# Substitutions in a minibinder against a Bifidobacterium ATP-binding protein

The starting design is a 69-residue minibinder that sits on an ATP-binding protein from Bifidobacterium using a strand, a loop and a helix.

Target sequence: MFVADFLRELFGNIARYADPTQRYVVLVSAAQDHVTIDVTDRPRQGGTTLEGRHSGLAYYRERVLHAHGDWDVREKRGQWVLHASVPVDNAG

Starting binder: PPERVRVFFNGEEVTYDLDGSAGPRIRVFRDGDTLHFRIEREGPVTADELSRQLRVALDILLAALEAVL

Modelled complex:
């Protein structure tokens, strides 16, 4: 399942890049025709955390946009913030 | 001591024990046909604790998603 692989990568990124002393939040909303995912964390200091996450997420970004979903990733006020809306395949 | 994962289903808390004294809070609630899942950490942890807590939370989330998708 694509969403499962995507979530495994997102949770792996929190484990690898987030400051474990700071807050993180993951929101997942599973509707009939799409899944919405929001992640916020504070990256560990001194790293190129955004660049590392970008390469690991490139495949998922392409798949989401190709499926006409939504994708927004930014770093703001020391926080890494992702929003994605993933259409659920209803052909099955 | 076991870790705690606090899961809230439709406003009702269901706590899952994990190894450790500070675990993530997991809230699950349904609004119509939509299932909402929220994971947040209640306190600071070590890097090892973070990784383990995230794996447990992910397993719960994926099981919930498989049940509704």
């Amino acid at each position: 399942m694509f969403v499962a692989d995507f979530l495994r990568e997102l949770f792996g990124n929190i484990a690898r890049y987030a400051d474990p002393t700071q807050r993180y939040v993951v929101l997942v909303s599973a509707a009939q025709d799409h899944v919405t995912i929001d992640v916020t964390d504070r990256p560990r200091q001194g790293g190129t955390t955004l660049e590392g996450r970008h390469s690991g997420l490139a495949y998922y970004r392409e798949r989401v946009l190709h499926a006409h979903g939504d994708w927004d990733v930014r770093e703001k006020r020391g926080q890494w913030v992702l929003h994605a809306s993933v259409p659920v395949d209803n052909a099955g | 001591p076991p870790e705690r994962v606090r899961v809230f289903f439709n406003g009702e808390e269901v706590t899952y024990d994990l190894d450790g004294s500070a675990g993530p809070r997991i809230r699950v609630f349904r609004d119509g046909d939509t299932l909402h899942f929220r994971i947040e950490r209640e306190g600071p942890v070590t890097a090892d604790e973070l990784s383990r807590q995230l794996r447990v939370a992910l397993d719960i989330l994926l099981a919930a998603l498989e049940a509704v998708l």

The binder's second strand pairs with a target strand, with backbone hydrogen bonds from Leu35, Phe37 and Ile39 to target Ala30, Val28 and Val26. The following loop passes target Pro20, and the binder's helix lays a row of leucines across the target surface around Leu7, Phe11 and Tyr24. All structures and binding effects here are computed rather than measured, so they may be mistaken.

## Glu40Lys/Leu50Glu

Binder Glu40 rests on target Val25, and Leu50, in the helix, sits against target Pro20 and Tyr24. With Glu40Lys/Leu50Glu, the binder's predicted grip loosens, so the starting design remains the running best.

Lys40 still reaches target Val25, but Glu50 only grazes target Ile14 and Tyr24. Trading hydrophobic packing for a partly buried charge is the likely cost, though the two substitutions are not separated.

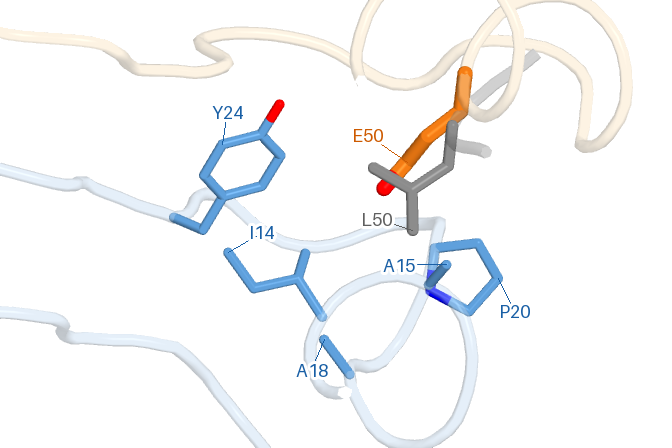
Leu50Glu near target Ile14, Pro20 and Tyr24, with the old side chain in gray, the new one in orange and target residues in blue. These views use one predicted model apiece and draw its polar contacts as dashes; the text follows the consensus of the predictions, so the two can differ.

## Arg41Lys

At the end of the binder's pairing strand, Arg41 hydrogen-bonds to the backbone of target Pro20 and Gln22 and leans on Gln22 and Tyr24. Following Arg41Lys, the complex shows improved predicted binding, and this mutant becomes the running best.

Lys41 keeps those hydrogen bonds and now lies against target Pro20 and Tyr24. The slimmer side chain may fit this loop better while still offering its carbonyls a positive charge.

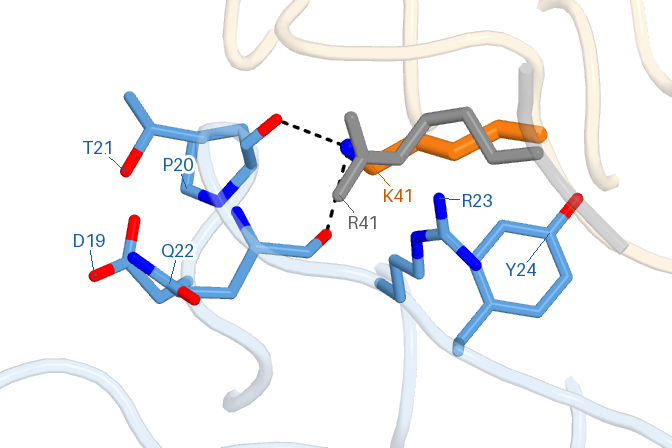
Arg41Lys beside the target stretch from Asp19 to Tyr24.

## Val28Ala

Binder Val28, on the first strand, has no lasting contact with the target. Given Val28Ala, computed binding stays about level, and the substitution is dropped. Alanine makes no steady contact either, which probably explains the indifference.

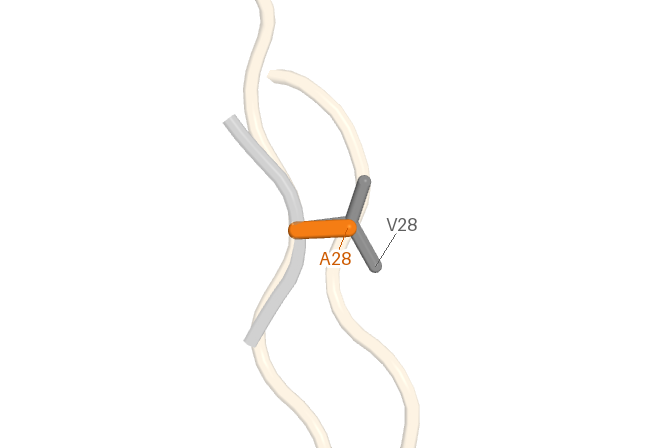
Val28Ala, with no target residue near enough to draw.

## Leu35Lys/Leu62Ser

Binder Leu35 pairs through its backbone with target Ala30, while Leu62 covers target Ala4, Leu7 and Arg8. Leu35Lys/Leu62Ser leaves the binder about as potent in prediction, and neither substitution is kept.

Lys35 preserves the backbone bond, whereas Ser62 merely brushes target Ala4. Packing at this end of the binder's helix may be dispensable, unless the lysine offsets its loss.

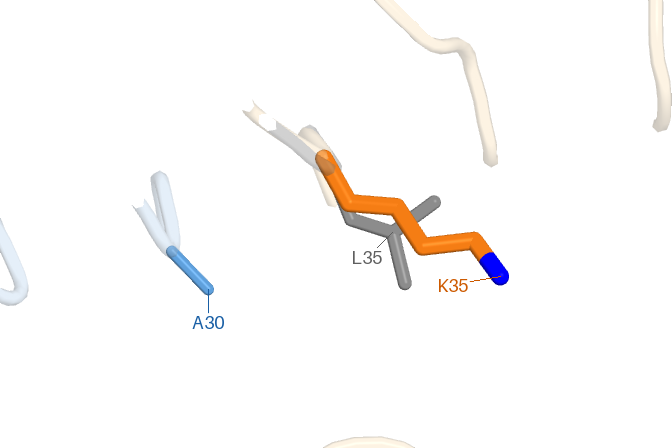
Leu35Lys next to target Ala30.

## Leu50Pro

The binder is altered by Leu50Pro, replacing the leucine that meets target Pro20 and Tyr24. Its modelled grip weakens, and the running best stands.

Pro50 hardly reaches target Pro20, and binder Ile39 comes away from target Phe11 and Tyr24. The lost packing is a plausible cause, and proline, lacking a backbone NH, may also strain the helix.

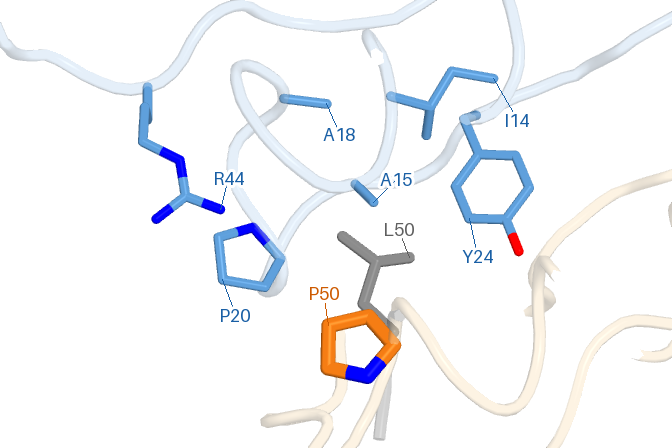
Leu50Pro with target Ala18, Pro20 and Tyr24.

## Ser21Asp/Thr34Val

Binder Ser21 lies in a loop with no stable target contact, and Thr34 touches target Ala31. After Ser21Asp/Thr34Val, the complex shows essentially unchanged predicted binding, so the pair is set aside.

Asp21 stays out of the interface, and Val34 adds a contact with target Ser29, apparently too peripheral to matter.

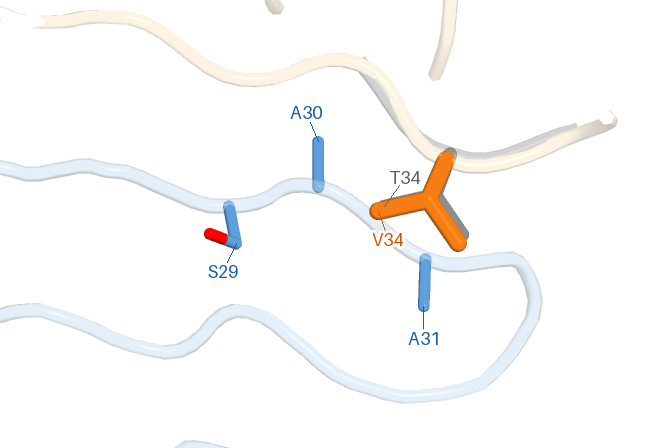
Thr34Val alongside target Ser29, Ala30 and Ala31.

## Ala47Asp

Early in the binder's helix, Ala47 lightly touches target Pro20 and Arg44. With Ala47Asp, expected binding holds roughly level, and alanine stays.

Asp47 forms a salt bridge with target Arg44. Exposed ion pairs often barely repay the cost of shedding water, which may be the case here.

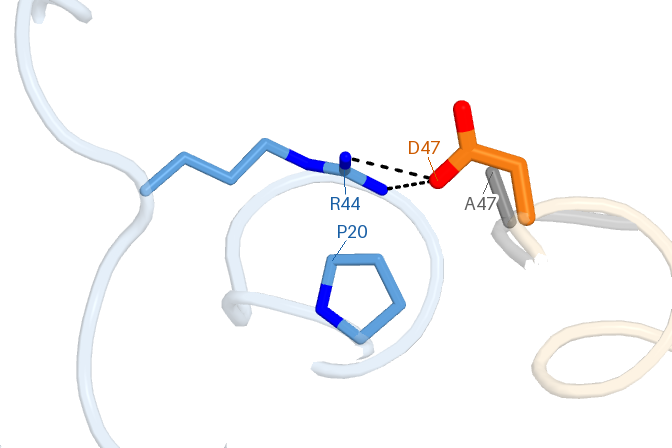
Ala47Asp near target Pro20 and Arg44.

## Ile39Leu/Lys41Phe

Binder Ile39 contacts target Phe11 and Tyr24, and Lys41 bonds to the backbone of target Pro20 and Gln22. Ile39Leu/Lys41Phe is predicted to render the binder neither clearly more nor less potent, and is not carried forward.

Leu39 adds packing against target Val26. Phe41 gives up the loop hydrogen bonds, but rests on target Tyr24 and pairs with its backbone, while binder Glu42 gains a salt bridge to target Arg23. These gains and losses may cancel.

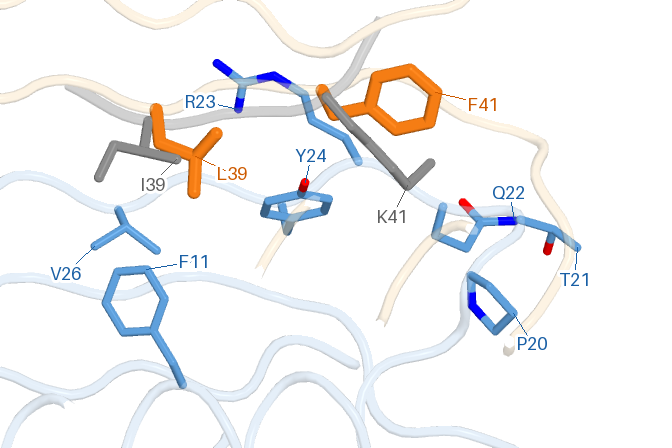
Ile39Leu/Lys41Phe with target Phe11, Pro20, Gln22, Tyr24 and Val26.

## Leu35Val

Leu35Val changes the binder residue whose backbone pairs with target Ala30. The computed grip is much as it was, and leucine is retained.

The bond survives with valine, as it does with lysine, suggesting that this position works mainly through its backbone.

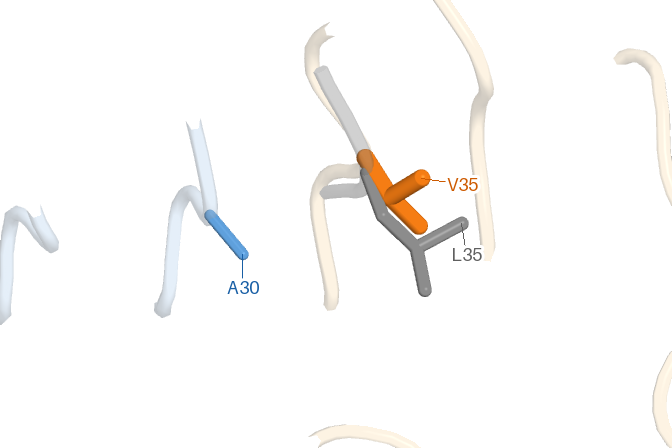
Leu35Val opposite target Ala30.

## Val45Ile

In the binder's loop, Val45 meets target Pro20 through both packing and a backbone hydrogen bond. Following Val45Ile, modelled binding is about the same, and the running best stands.

Ile45 keeps the hydrogen bond but loses the packing, so that side-chain contact seems to contribute little.

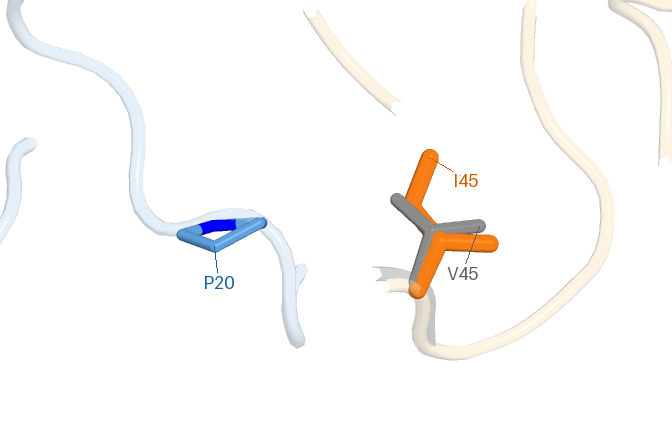
Val45Ile beside target Pro20.

## Lys41Val

Binder Lys41 lies on target Pro20 and Tyr24 and donates hydrogen bonds to the Pro20 and Gln22 backbone. Given Lys41Val, predicted binding drops, so lysine stays.

Val41 retains only the contact with target Tyr24. Its side chain cannot bond to the loop, and it presumably lacks the compensation seen in Ile39Leu/Lys41Phe.

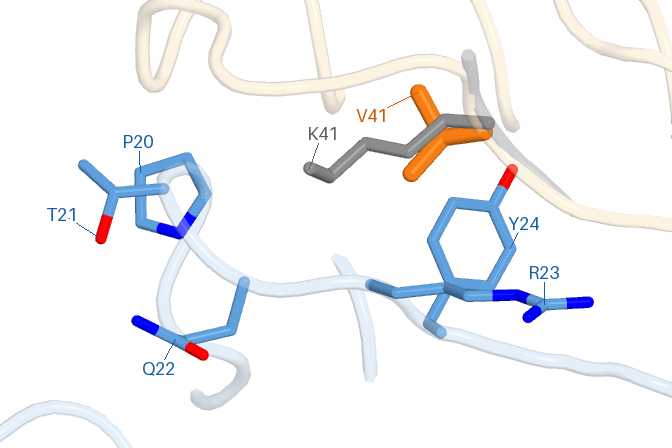
Lys41Val with target Pro20, Gln22 and Tyr24.

## Ala57Val

Binder Ala57, in the helix, just skims target Phe11. Ala57Val makes no clear difference to expected binding potency and is not adopted.

Val57 now presses on target Phe11, but binder Ile39 loses that ring and meets target Val26 instead. The packing seems to be redistributed with no net gain.

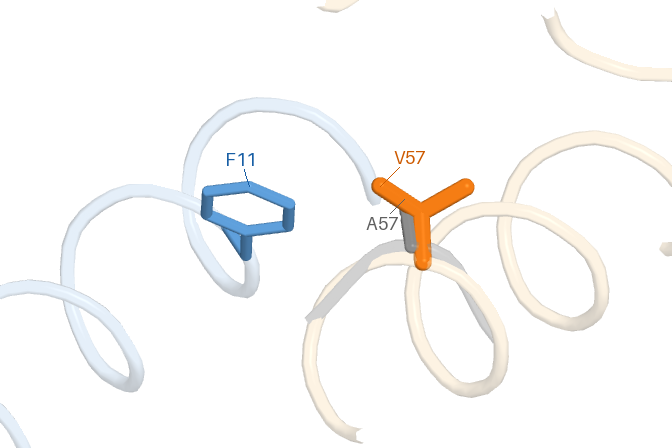
Ala57Val next to target Phe11.

## Pro24Val

The binder is altered by Pro24Val, at a loop position that grazes target Tyr24. Its predicted hold stays about the same, and proline remains.

Valine touches that tyrosine just as lightly, so the position probably lies too far out to contribute much.

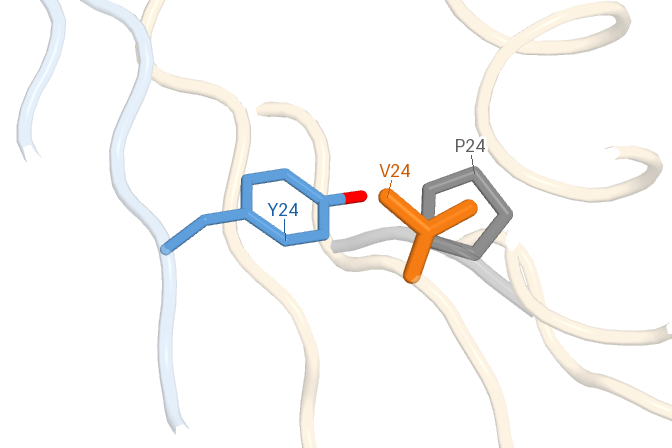
Binder Pro24Val near target Tyr24.

## Val45Trp

Binder Val45 contacts only Pro20 on the target. Following Val45Trp, the complex shows impaired computed binding, and the mutant is discarded.

Trp45 spreads across target Ile14, Ala18, Asp19, Pro20 and Tyr24 and bonds to the Gln22 backbone. Meanwhile binder Lys41 loses its own bond to Gln22, and binder Pro44 leaves target Thr21. The bulky ring likely displaces interactions worth more than those it adds.

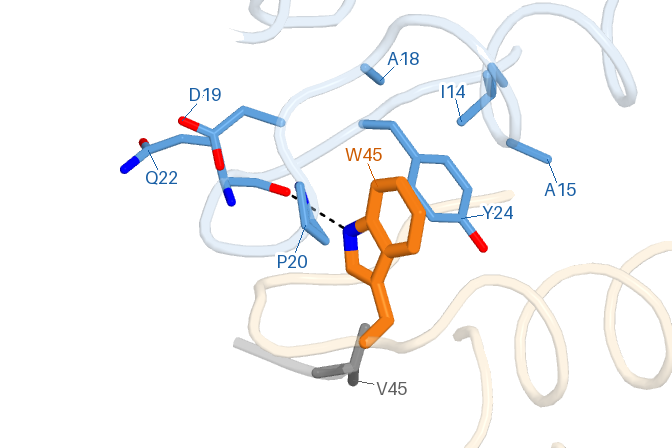
Val45Trp among target Ile14, Ala18, Pro20, Gln22 and Tyr24.

## Val45Trp/Leu54Val

Binder Val45 sits on target Pro20, and Leu54 nestles among target Phe11, Ile14, Ala15 and Tyr24. With Val45Trp/Leu54Val, predicted binding falls below that of the running best, and neither is kept.

Trp45 now also reaches target Ala15, but Val54 holds only Phe11, and binder Phe37 loses its packing against target Val28. A smaller neighbor apparently does not rescue the tryptophan, although the effect of Leu54Val alone is unknown.

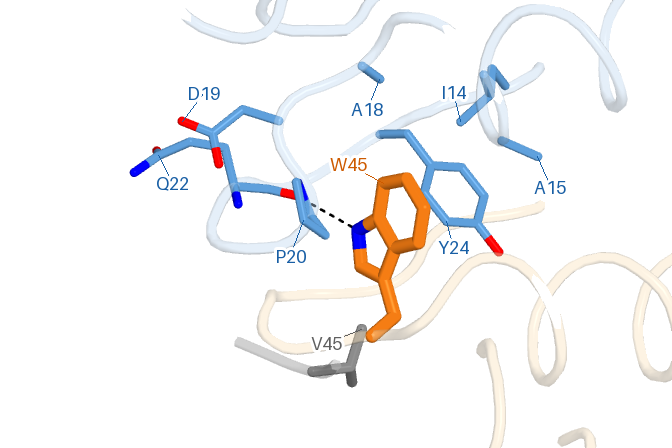
Val45Trp with target Ile14, Ala15, Pro20 and Tyr24.

## Ile39His/Leu50Gln

Binder Ile39 and Leu50 both touch target Tyr24, with Ile39 also on target Phe11 and Leu50 on target Pro20. Ile39His/Leu50Gln is predicted to render the binder more potent, and it joins Arg41Lys in the running best.

His39 lies against target Tyr24 and hydrogen-bonds to it, while binder Phe37 takes up the contact with target Phe11. Gln50 keeps leucine's packing partners and adds hydrogen bonds to the backbone of target Ile14, Ala15 and Ala18, where the target helix ends. A neutral amide can donate to free carbonyls there, as glutamate and proline cannot, which would fit their poorer results. Still, neither substitution is tested alone, so the credit belongs to the pair.

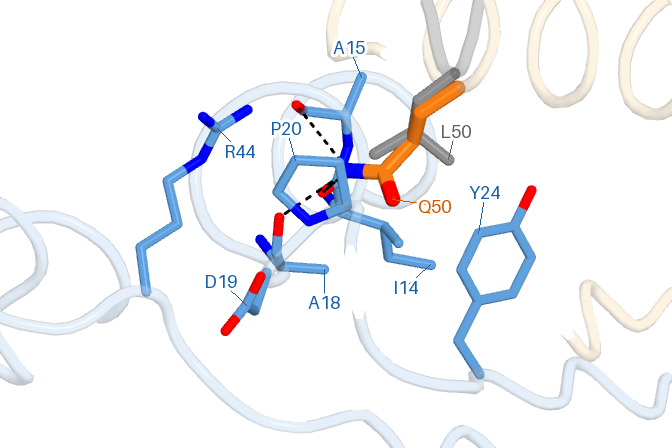
Leu50Gln with target Ile14, Ala15, Ala18, Pro20 and Tyr24.

## Glu42Tyr

Glu42Tyr alters a binder loop residue in faint contact with target Arg23. The modelled grip is about as before, and glutamate stays.

Tyr42 engages that arginine no more closely. Binder Glu40 loses its salt bridge to it, and Gln50 its bond to target Ala15, suggesting that neither interaction is essential.

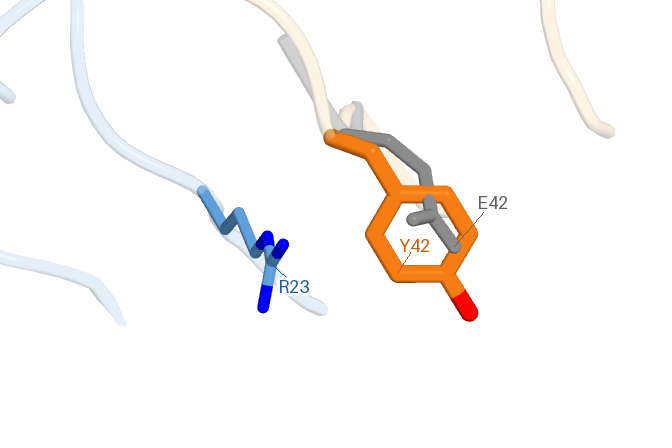
Glu42Tyr beside target Arg23.

## What this target wants from a binder

The best design overall carries Ile39His/Arg41Lys/Leu50Gln. It is predicted to bind far better than the starting design, with a confidently modelled interface.

Final binder: PPERVRVFFNGEEVTYDLDGSAGPRIRVFRDGDTLHFRHEKEGPVTADEQSRQLRVALDILLAALEAVL

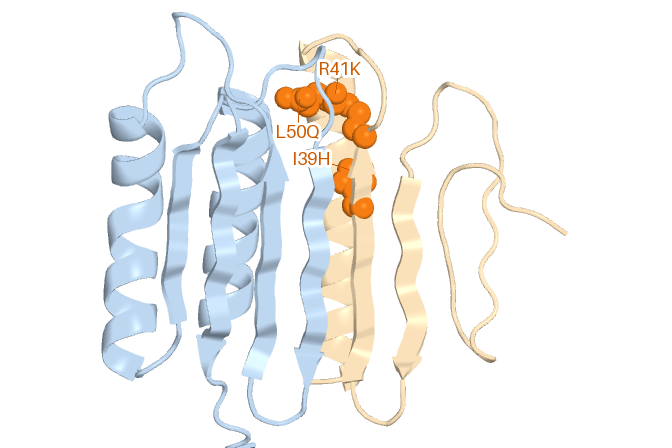
The final complex, with the target in pale blue, the binder in pale orange and the side chains changed by Ile39His/Arg41Lys/Leu50Gln as orange spheres.

The predictions favor a binder strand paired along target Tyr24 to Ala30, with hydrophobic side chains at binder positions 37, 54, 58 and 61 covering the patch around target Leu7 and Phe11. That framework persists in the best design, though little of it is probed directly.

Around target Pro20 and Tyr24, they favor side chains that both pack and donate hydrogen bonds: lysine at binder position 41, and histidine at 39 together with glutamine at 50. Position 45 is best kept modest in size, as valine or isoleucine, with its backbone bonded to target Pro20.

They disfavor proline and probably glutamate at 50, valine at 41 and tryptophan at 45. Extra contacts at the rim, even a salt bridge, bring no clear predicted gain.